Researcher: The target is a DUF2591 domain-containing protein: MNDRELLELAARAAGFTGYGFFLGDDGIDVSDETGTRFAWNPLTDDGDALRLAVLLNLEIHSPKSNPTVMFRTAENDVFYQDACIRLAITRAAAEIGKSMGGGE

The starting nanobody, numbered sequentially along its chain, is: EVQLVESGGGLVQPGRSLTLSCAASGSISSDDVMGWYRQAPGKQRELVAAIIDDLEIYADSVKGRFTISRDNAKNSIYLQMNSLRPEDTALYYCARTDTDYGYFRYWGQGTQVTVSS

The predicted pose of the binder on its target:
């Protein structure tokens, strides 16, 4: 999964009403429910990543190996582990966004 | 593929202990997350405990009573269940993630635990 696809799925999970223009290192251009647009990149921006984790109620755990991000579903739990916590957060959010798109 | 086989369930009196075992087969990585779920009749399946490397995660309802552990040499996890209550009655499932996926992909058939006088 490339960065564009990852950010689009994570933006879906975050509830943005518009997302589409990949901005390279600046991430993607998103719209909130009021139509306000801004550049968003939880892969590179700590604030975007932290706000995303809070919004989605992600659990952050620090086992000996790497930081681990977890979230719960009705019938399963999902774990993402990466040395980069922003990548783990963004991958977890992308998985949530993927399930919102019809799941198959 | 991975197969998971649980054992150790049974009928016990309240206040007693049981140890559940789960043996994994197939391609196994020590980096995978393993865990225990339970499902009582008419209720949703819930996570009881998970082990991630050296980190143990527990449901609030079992903290202080249950302990998860892993023996990588035997490709197994265990659930030590102490001070059992009737509310712990359920079918207990072992689960494991896949290296390439972040969710529990492999599930065992379950082992029944019944706590009753």
């Amino acid at each position: 999964m490339n960065d564009r696809e990852l950010l689009e799925l994570a933006a879906r999970a975050a509830g943005f009403t518009g997302y589409g223009f990949f901005l390279g290192d600046d991430g993607i251009d998103v719209s909130d429910e009021t139509g306000t647009r801004f550049a968003w990149n939880p892969l590179t921006d700590d604030g975007d990543a932290l706000r995303l984790a809070v919004l989605l109620n992600l659990e952050i755990h620090s086992p000996k190996s790497n930081p681990t991000v977890m979230f719960r579903t009705a019938e399963n739990d999902v774990f993402y582990q990466d040395a980069c916590i922003r990548l783990a957060i963004t991958r977890a959010a992308a998985e949530i966004g993927k399930s919102m798109g019809g799941g198959e | 593929e991975v197969q998971l086989v649980e054992s150790g369930g049974g009928l016990v009196q309240p206040g007693r202990s049981l140890t559940l075992s789960c043996a994994a087969s197939g391609s196994i990585s020590s980096d995978d997350v393993m865990g225990w779920y339970r499902q009582a009749p008419g209720k949703q399946r819930e996570l009881v405990a998970a082990i991630i490397d050296d980190l143990e995660i527990y449901a609030d309802s079992v903290k202080g009573r249950f302990t998860i552990s892993r023996d990588n040499a035997k490709n197994s996890i265990y659930l030590q269940m102490n001070s059992l209550r009737p509310e712990d009655t359920a079918l207990y499932y072992c689960a494991r993630t896949d290296t390439d996926y972040g969710y529990f992909r492999y599930w065992g058939q379950g082992t029944q635990v019944t706590v009753s006088s």

Modeller: Every structure and outcome here is computed, with nothing measured in a lab.

Researcher: What do D54Y and F104L do to the nanobody?

Modeller: They make it a poorer predicted binder, so the starting design remains the template for further mutations. Its Asp54 rests against target Lys64, while its Phe104 meets target Phe79 and makes a backbone hydrogen bond to target Asn76. Leucine may be an inadequate substitute for a ring beside another ring, but the variant cannot be placed reliably, so its contacts are unknown.

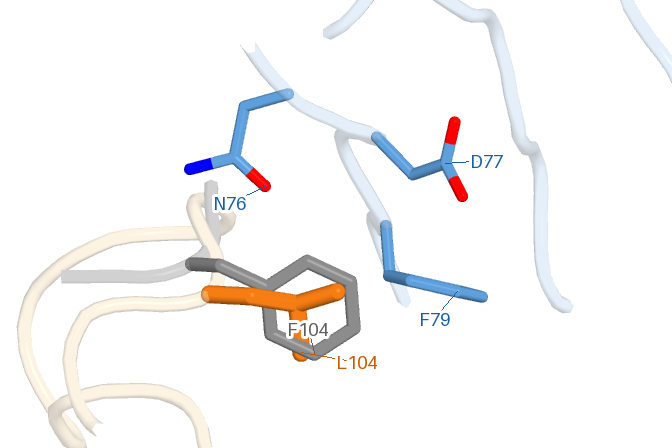
F104L near target Asn76, Asp77 and Phe79, with the old side chain gray, the new one orange and target residues blue. These views use one predicted model apiece and draw its polar contacts as dashes; some don't hold up in repeat predictions, and the text doesn't count them.

Researcher: What about I52R with T97Q?

Modeller: The calculation strongly disfavors that pair. In the template, Ile52 only grazes target Thr68 and Gln81, and Thr97 has no consistent partner. A charged arginine may be hard to accommodate at 52, though there is no dependable model of the bound variant to confirm that.

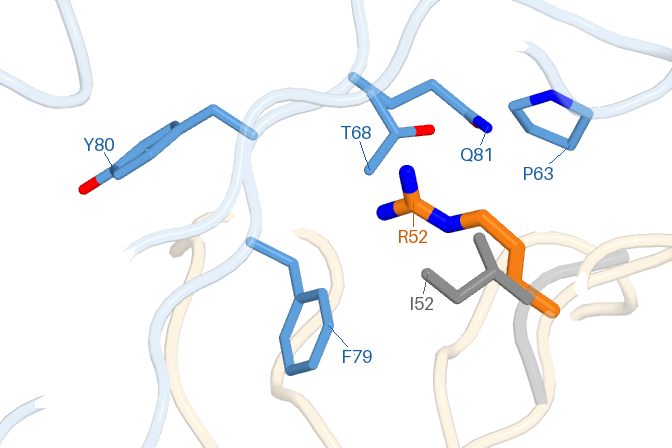
I52R, overlaid on the template's pose, with target Pro63, Thr68, Phe79, Tyr80 and Gln81.

Researcher: And I52W with D100E?

Modeller: This variant outperforms the template in silico and replaces it. Where isoleucine hardly reached the target, Trp52 lies against target His61, Thr68 and Phe79 and hydrogen-bonds to Thr68. The broad indole, with its NH donor, plausibly suits this partly aromatic, partly polar patch. Binder Asp31 and Asp53 gain hydrogen bonds to target Gln81 and Lys64, respectively, while binder Ile57 leaves His61. Position 100 has no stable contact before or after, so tryptophan is the likelier contributor, although its effect is not isolated.

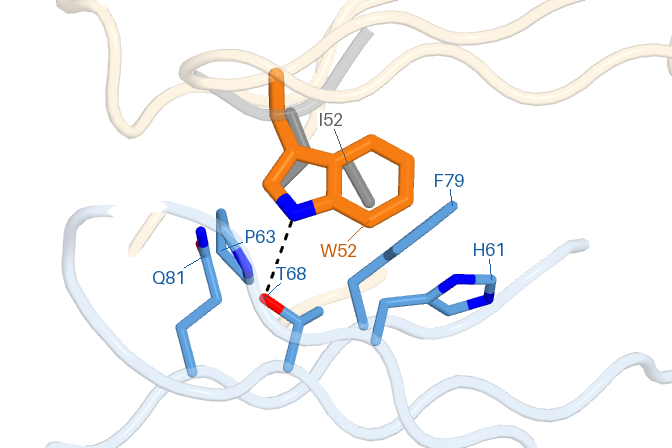
I52W with target His61, Pro63, Thr68, Phe79 and Gln81.

Researcher: How do A50R, I57V and Y101W fare?

Modeller: The variant is predicted to bind much more weakly. Template Ala50 sits just within reach of target Phe79, Ile57 contacts target Met70, and Tyr101 skims target Val78 and Tyr80. Arginine might crowd Phe79 and valine might fall short of Met70, but the new arrangement is uncertain.

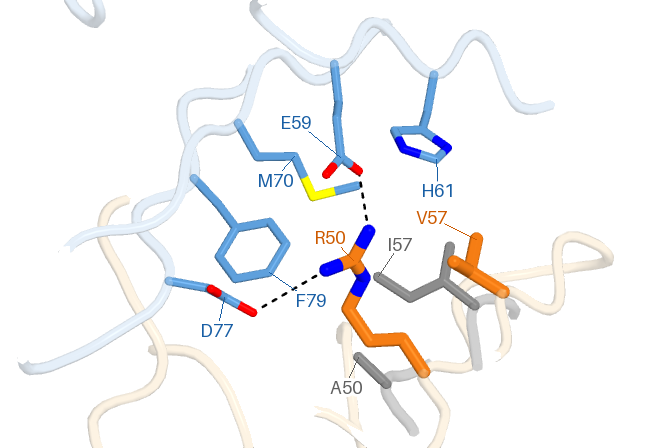
A50R and I57V with target Glu59, His61, Met70, Asp77 and Phe79.

Researcher: What happens with D54S, G102D and F104I?

Modeller: They underperform badly in silico, leaving no trustworthy placement. In the template, Asp54 hydrogen-bonds to the backbone of target Lys64, Gly102 pairs backbone to backbone with target Phe79, and Phe104 leans on target Asp77 and Phe79. Replacing glycine with a charged residue could disturb that close approach to the target strand, though any of the three may matter.

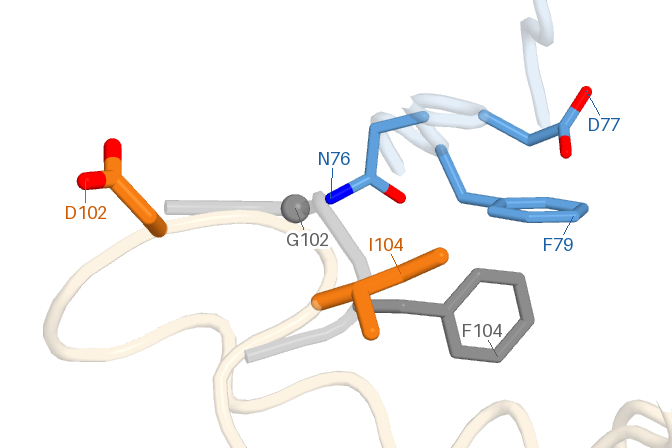
G102D and F104I, overlaid on the template's pose, with target Asn76, Asp77 and Phe79.

Researcher: What about V33I, T99P and Y101T?

Modeller: These give a better predicted binder, which becomes the template. Binder Ile33 keeps valine's contact with target Phe79 and, being larger, also reaches Gln81. Binder Thr101 makes a backbone hydrogen bond to target Tyr80, which tyrosine only skimmed. Position 99 goes from no regular contact to brushing target Arg91, and binder Tyr103 gains contact with target Asn76. Proline may steady the CDR3 loop, but the contributions cannot be separated.

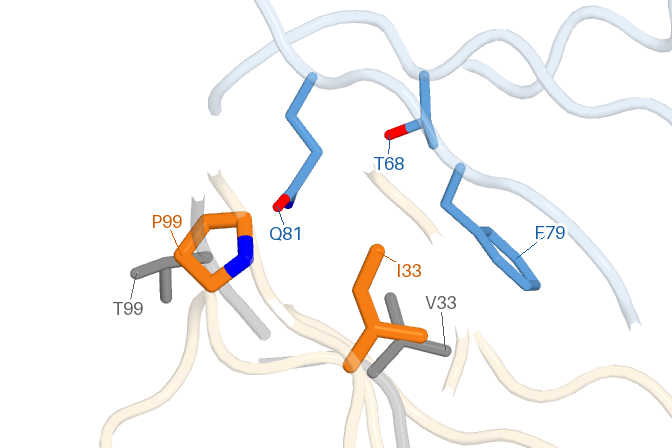
V33I and T99P with target Thr68, Phe79 and Gln81.

Researcher: And D31T, W52N and D53Y?

Modeller: That combination is heavily disfavored by the calculation. Binder Asn52 hydrogen-bonds to target Gln81 but gives up tryptophan's contacts with His61, Thr68 and Phe79. Binder Tyr53 merely grazes target Asn66, where aspartate hydrogen-bonded to Ser65, and binder Thr31 loses the backbone bond to Gln81. Binder Asp54 also releases target Lys64, suggesting that CDR2 has loosened its hold on this target loop.

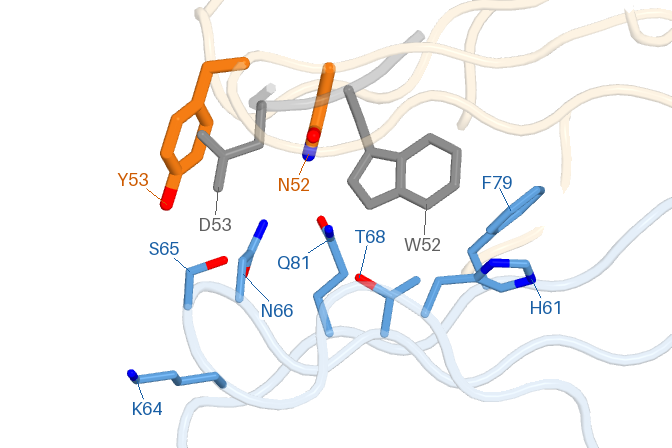
W52N and D53Y with target His61, Lys64, Ser65, Asn66, Thr68, Phe79 and Gln81.

Researcher: How does the variant with D31Y, W52Q and I57V compare?

Modeller: It is a far poorer predicted binder, with an unresolved binding geometry. The template's Asp31 bonds through its backbone to target Gln81, and its Trp52 and Ile57 both meet target Phe79. Glutamine can hydrogen-bond but lacks tryptophan's broad face, which may explain part of the loss.

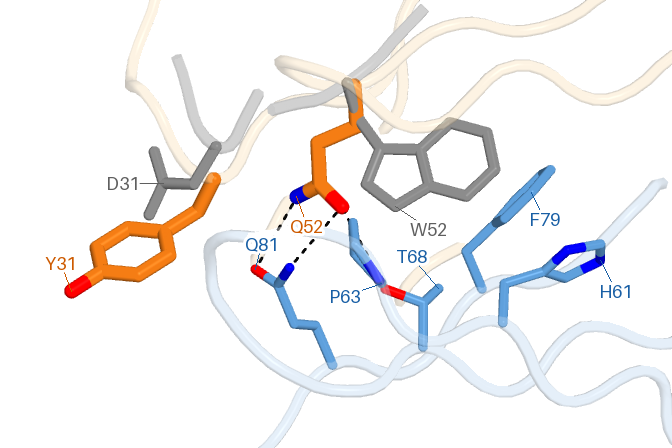
W52Q and D31Y with target His61, Pro63, Thr68, Phe79 and Gln81.

Researcher: What do D31M, I33L and Y103F do?

Modeller: Predicted binding is much weaker. Template Tyr103 lies along target Asn76, Val78 and Glu95 and hydrogen-bonds to Glu95; phenylalanine has no hydroxyl to offer that carboxylate. Leucine moves the branch point where binder Ile33 fits against target Phe79 and Gln81, and methionine replaces another Gln81 partner. Each could contribute, but the variant's position is too uncertain to tell.

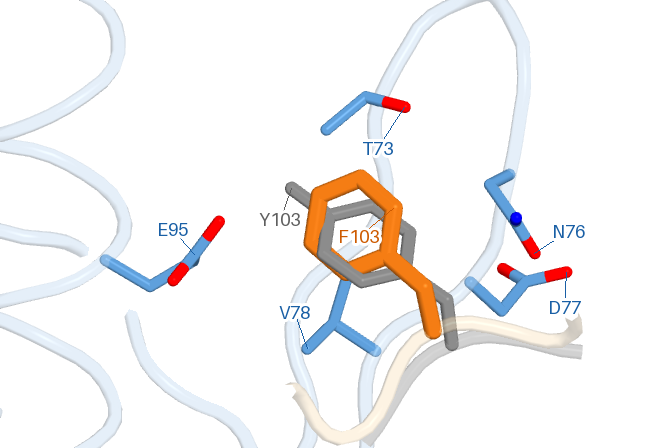
Y103F with target Thr73, Asn76, Asp77, Val78 and Glu95.

Researcher: What about S30D, T97R and R105A?

Modeller: The calculation favors them, and all three enter the template. Binder Thr97 scarcely reached target Phe79, whereas Arg97 lies against it and hydrogen-bonds to its backbone and to target Gln81. Arginine's long stem and polar tip seem well matched to this strand. Positions 30 and 105 have no lasting contacts before or after, so contacts cannot explain any part they play. The gain comes despite lost backbone hydrogen bonds from binder Asp31 to target Gln81 and binder Glu100 to target Arg91.

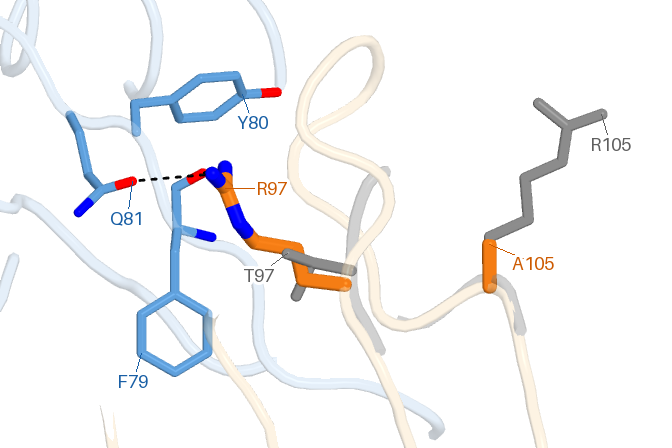
T97R and R105A with target Phe79, Tyr80 and Gln81.

Researcher: And D31K, Y103Q and F104I?

Modeller: This variant underperforms by a wide margin in silico. Binder Gln103 retains target Val78 but loses tyrosine's contacts with Asn76 and Glu95. Binder Ile104 keeps the backbone bond to Asn76 and the contact with target Phe79, yet both it and binder Leu47 lose target Asp77. Binder Lys31 drops aspartate's faint touch on target Gln81. The two rings appear to cover surface that their replacements cannot.

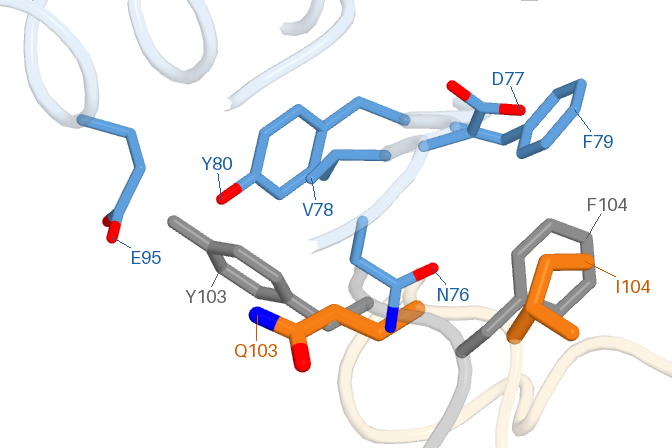
Y103Q and F104I with target Asn76, Asp77, Val78, Phe79, Tyr80 and Glu95.

Researcher: How do D54E and I57V fare?

Modeller: The pair is predicted to bind more weakly. Binder Glu54 preserves aspartate's contacts with target Pro63 and Lys64, but neighboring Asp53 loses its bond to the backbone of target Ser65. Binder Val57 loses target Met70 and only brushes His61. Both mutations conserve chemistry, so side-chain length may matter at either site.

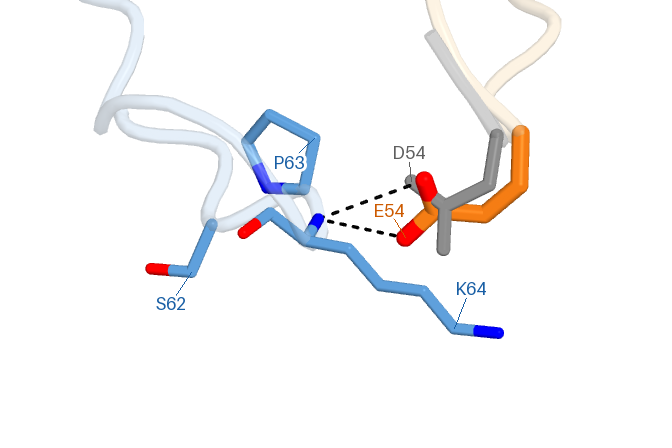
D54E with target Ser62, Pro63 and Lys64.

Researcher: What happens with D31Y, D54T and G102N?

Modeller: They are strongly disfavored by the calculation. Binder Thr54 loses the hydrogen bond to target Lys64 and hardly meets that loop, while position 31 remains peripheral. Binder Asn102 keeps the backbone pairing with target Phe79 and adds contact with Phe79 and Tyr80, but binder Thr101 loses its bond to Tyr80. The added packing apparently fails to offset the lost hydrogen bonds.

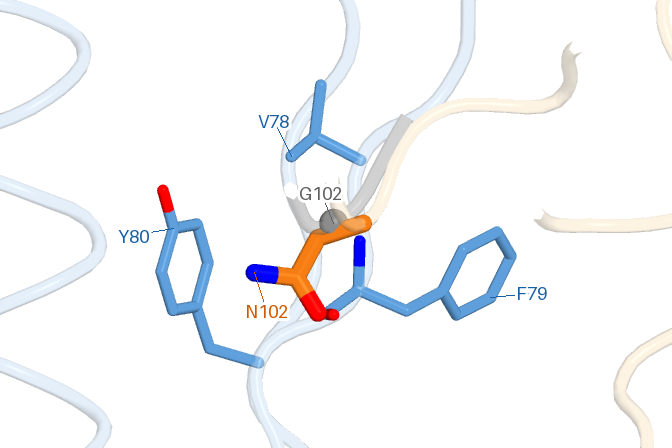
G102N with target Val78, Phe79 and Tyr80.

Researcher: What about D53Q, Y103D and F104K?

Modeller: The result is a much poorer predicted binder that cannot be positioned with confidence. Template Asp53 hydrogen-bonds to target Ser65, and the rings at 103 and 104 cover target Asn76 through Phe79. Charged replacements probably suit Val78 and Phe79 poorly, and binder Asp103 could repel target Glu95.

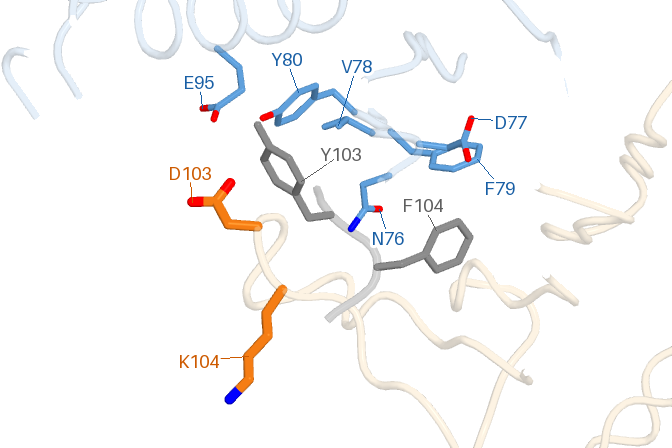
Y103D and F104K, overlaid on the template's pose, with target Asn76 through Tyr80 and Glu95.

Researcher: And I33V, W52I and T101E?

Modeller: In silico, this variant greatly underperforms. Binder Val33 keeps target Phe79 but loses Gln81. Binder Ile52 meets target Pro63, Thr68 and Phe79, without tryptophan's His61 contact or Thr68 hydrogen bond, and binder Ile57 shifts from target Met70 to His61. Binder Glu101 retains the backbone bond to target Tyr80, which points toward the two reversions, although the added charge could also matter.

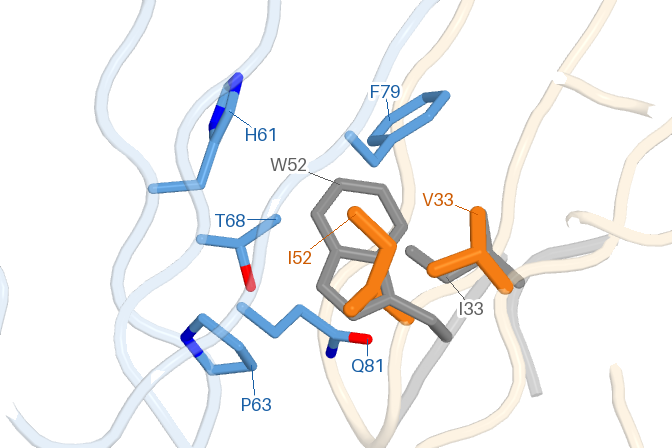
W52I and I33V with target His61, Pro63, Thr68, Phe79 and Gln81.

Researcher: What do D53N, D54P and Y103E do?

Modeller: Binding is predicted to be far weaker, and no reliable complex emerges. The template's two aspartates hold target Pro63 through Ser65, and proline, lacking a backbone NH, could distort their turn. Glutamate at 103 would bring a negative charge to where tyrosine hydrogen-bonds to target Glu95.

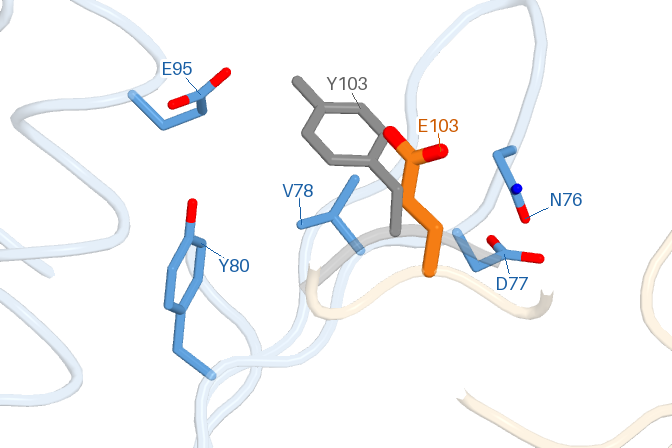
Y103E with target Asn76, Asp77, Val78, Tyr80 and Glu95.

Researcher: How about D54A with I57Y?

Modeller: The calculation disfavors this pair sharply. Alanine removes the carboxylate beside target Pro63 and Lys64, and tyrosine may be too bulky where binder Ile57 meets target Met70. Both explanations are tentative because the variant's placement is unclear.

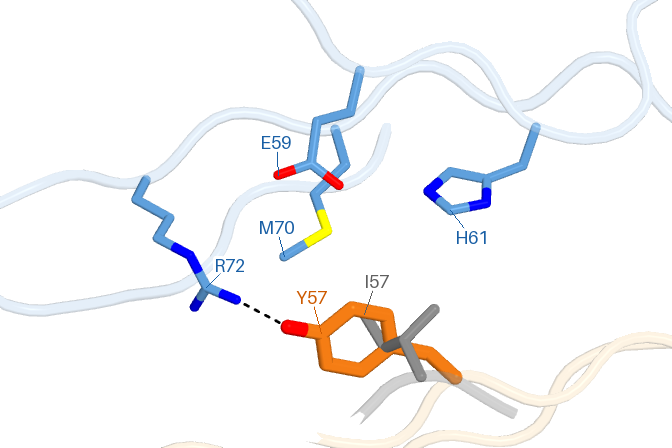
I57Y with target Glu59, His61, Met70 and Arg72.

Researcher: Which design comes out best overall?

Modeller: The template carrying S30D, V33I, I52W, T97R, T99P, D100E, Y101T and R105A. It is a far better predicted binder than the start, with moderate confidence in its modelled interface.

Its sequence is: EVQLVESGGGLVQPGRSLTLSCAASGSISDDDIMGWYRQAPGKQRELVAAIWDDLEIYADSVKGRFTISRDNAKNSIYLQMNSLRPEDTALYYCARRDPETGYFAYWGQGTQVTVSS

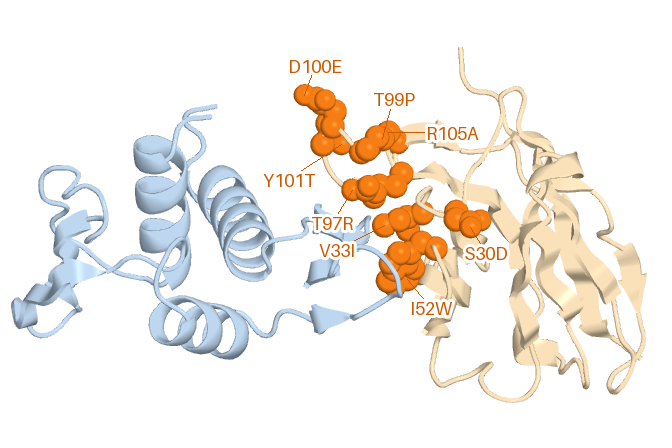
The final complex, with the target pale blue, the binder pale orange and side chains that differ from the start as orange spheres.

Researcher: What does this target want from a binder?

Modeller: The predictions favor surrounding target Phe79 with a branched hydrophobic Ile33, a broad aromatic Trp52, a long hydrogen-bonding Arg97 and an aromatic Phe104. Binder Thr101, Gly102 and Phe104 use their backbones to bond to target Tyr80, Phe79 and Asn76, while binder Tyr103 offers a ring to target Val78 and a hydrogen bond to Glu95. Framework Tyr37 and Leu47 support target Asp77.

At the target's Pro63 to Ser65 loop, they favor short aspartates at binder 53 and 54, with aliphatic Leu55 against target His61 and Pro63, and Ile57 against target Met70.

They disfavor variants that shrink Trp52, replace Tyr103, Phe104 or either of those aspartates, add a side chain at 102, resize Ile57 or put arginine at 50. Because every variant combines mutations, these preferences for individual positions remain inferences.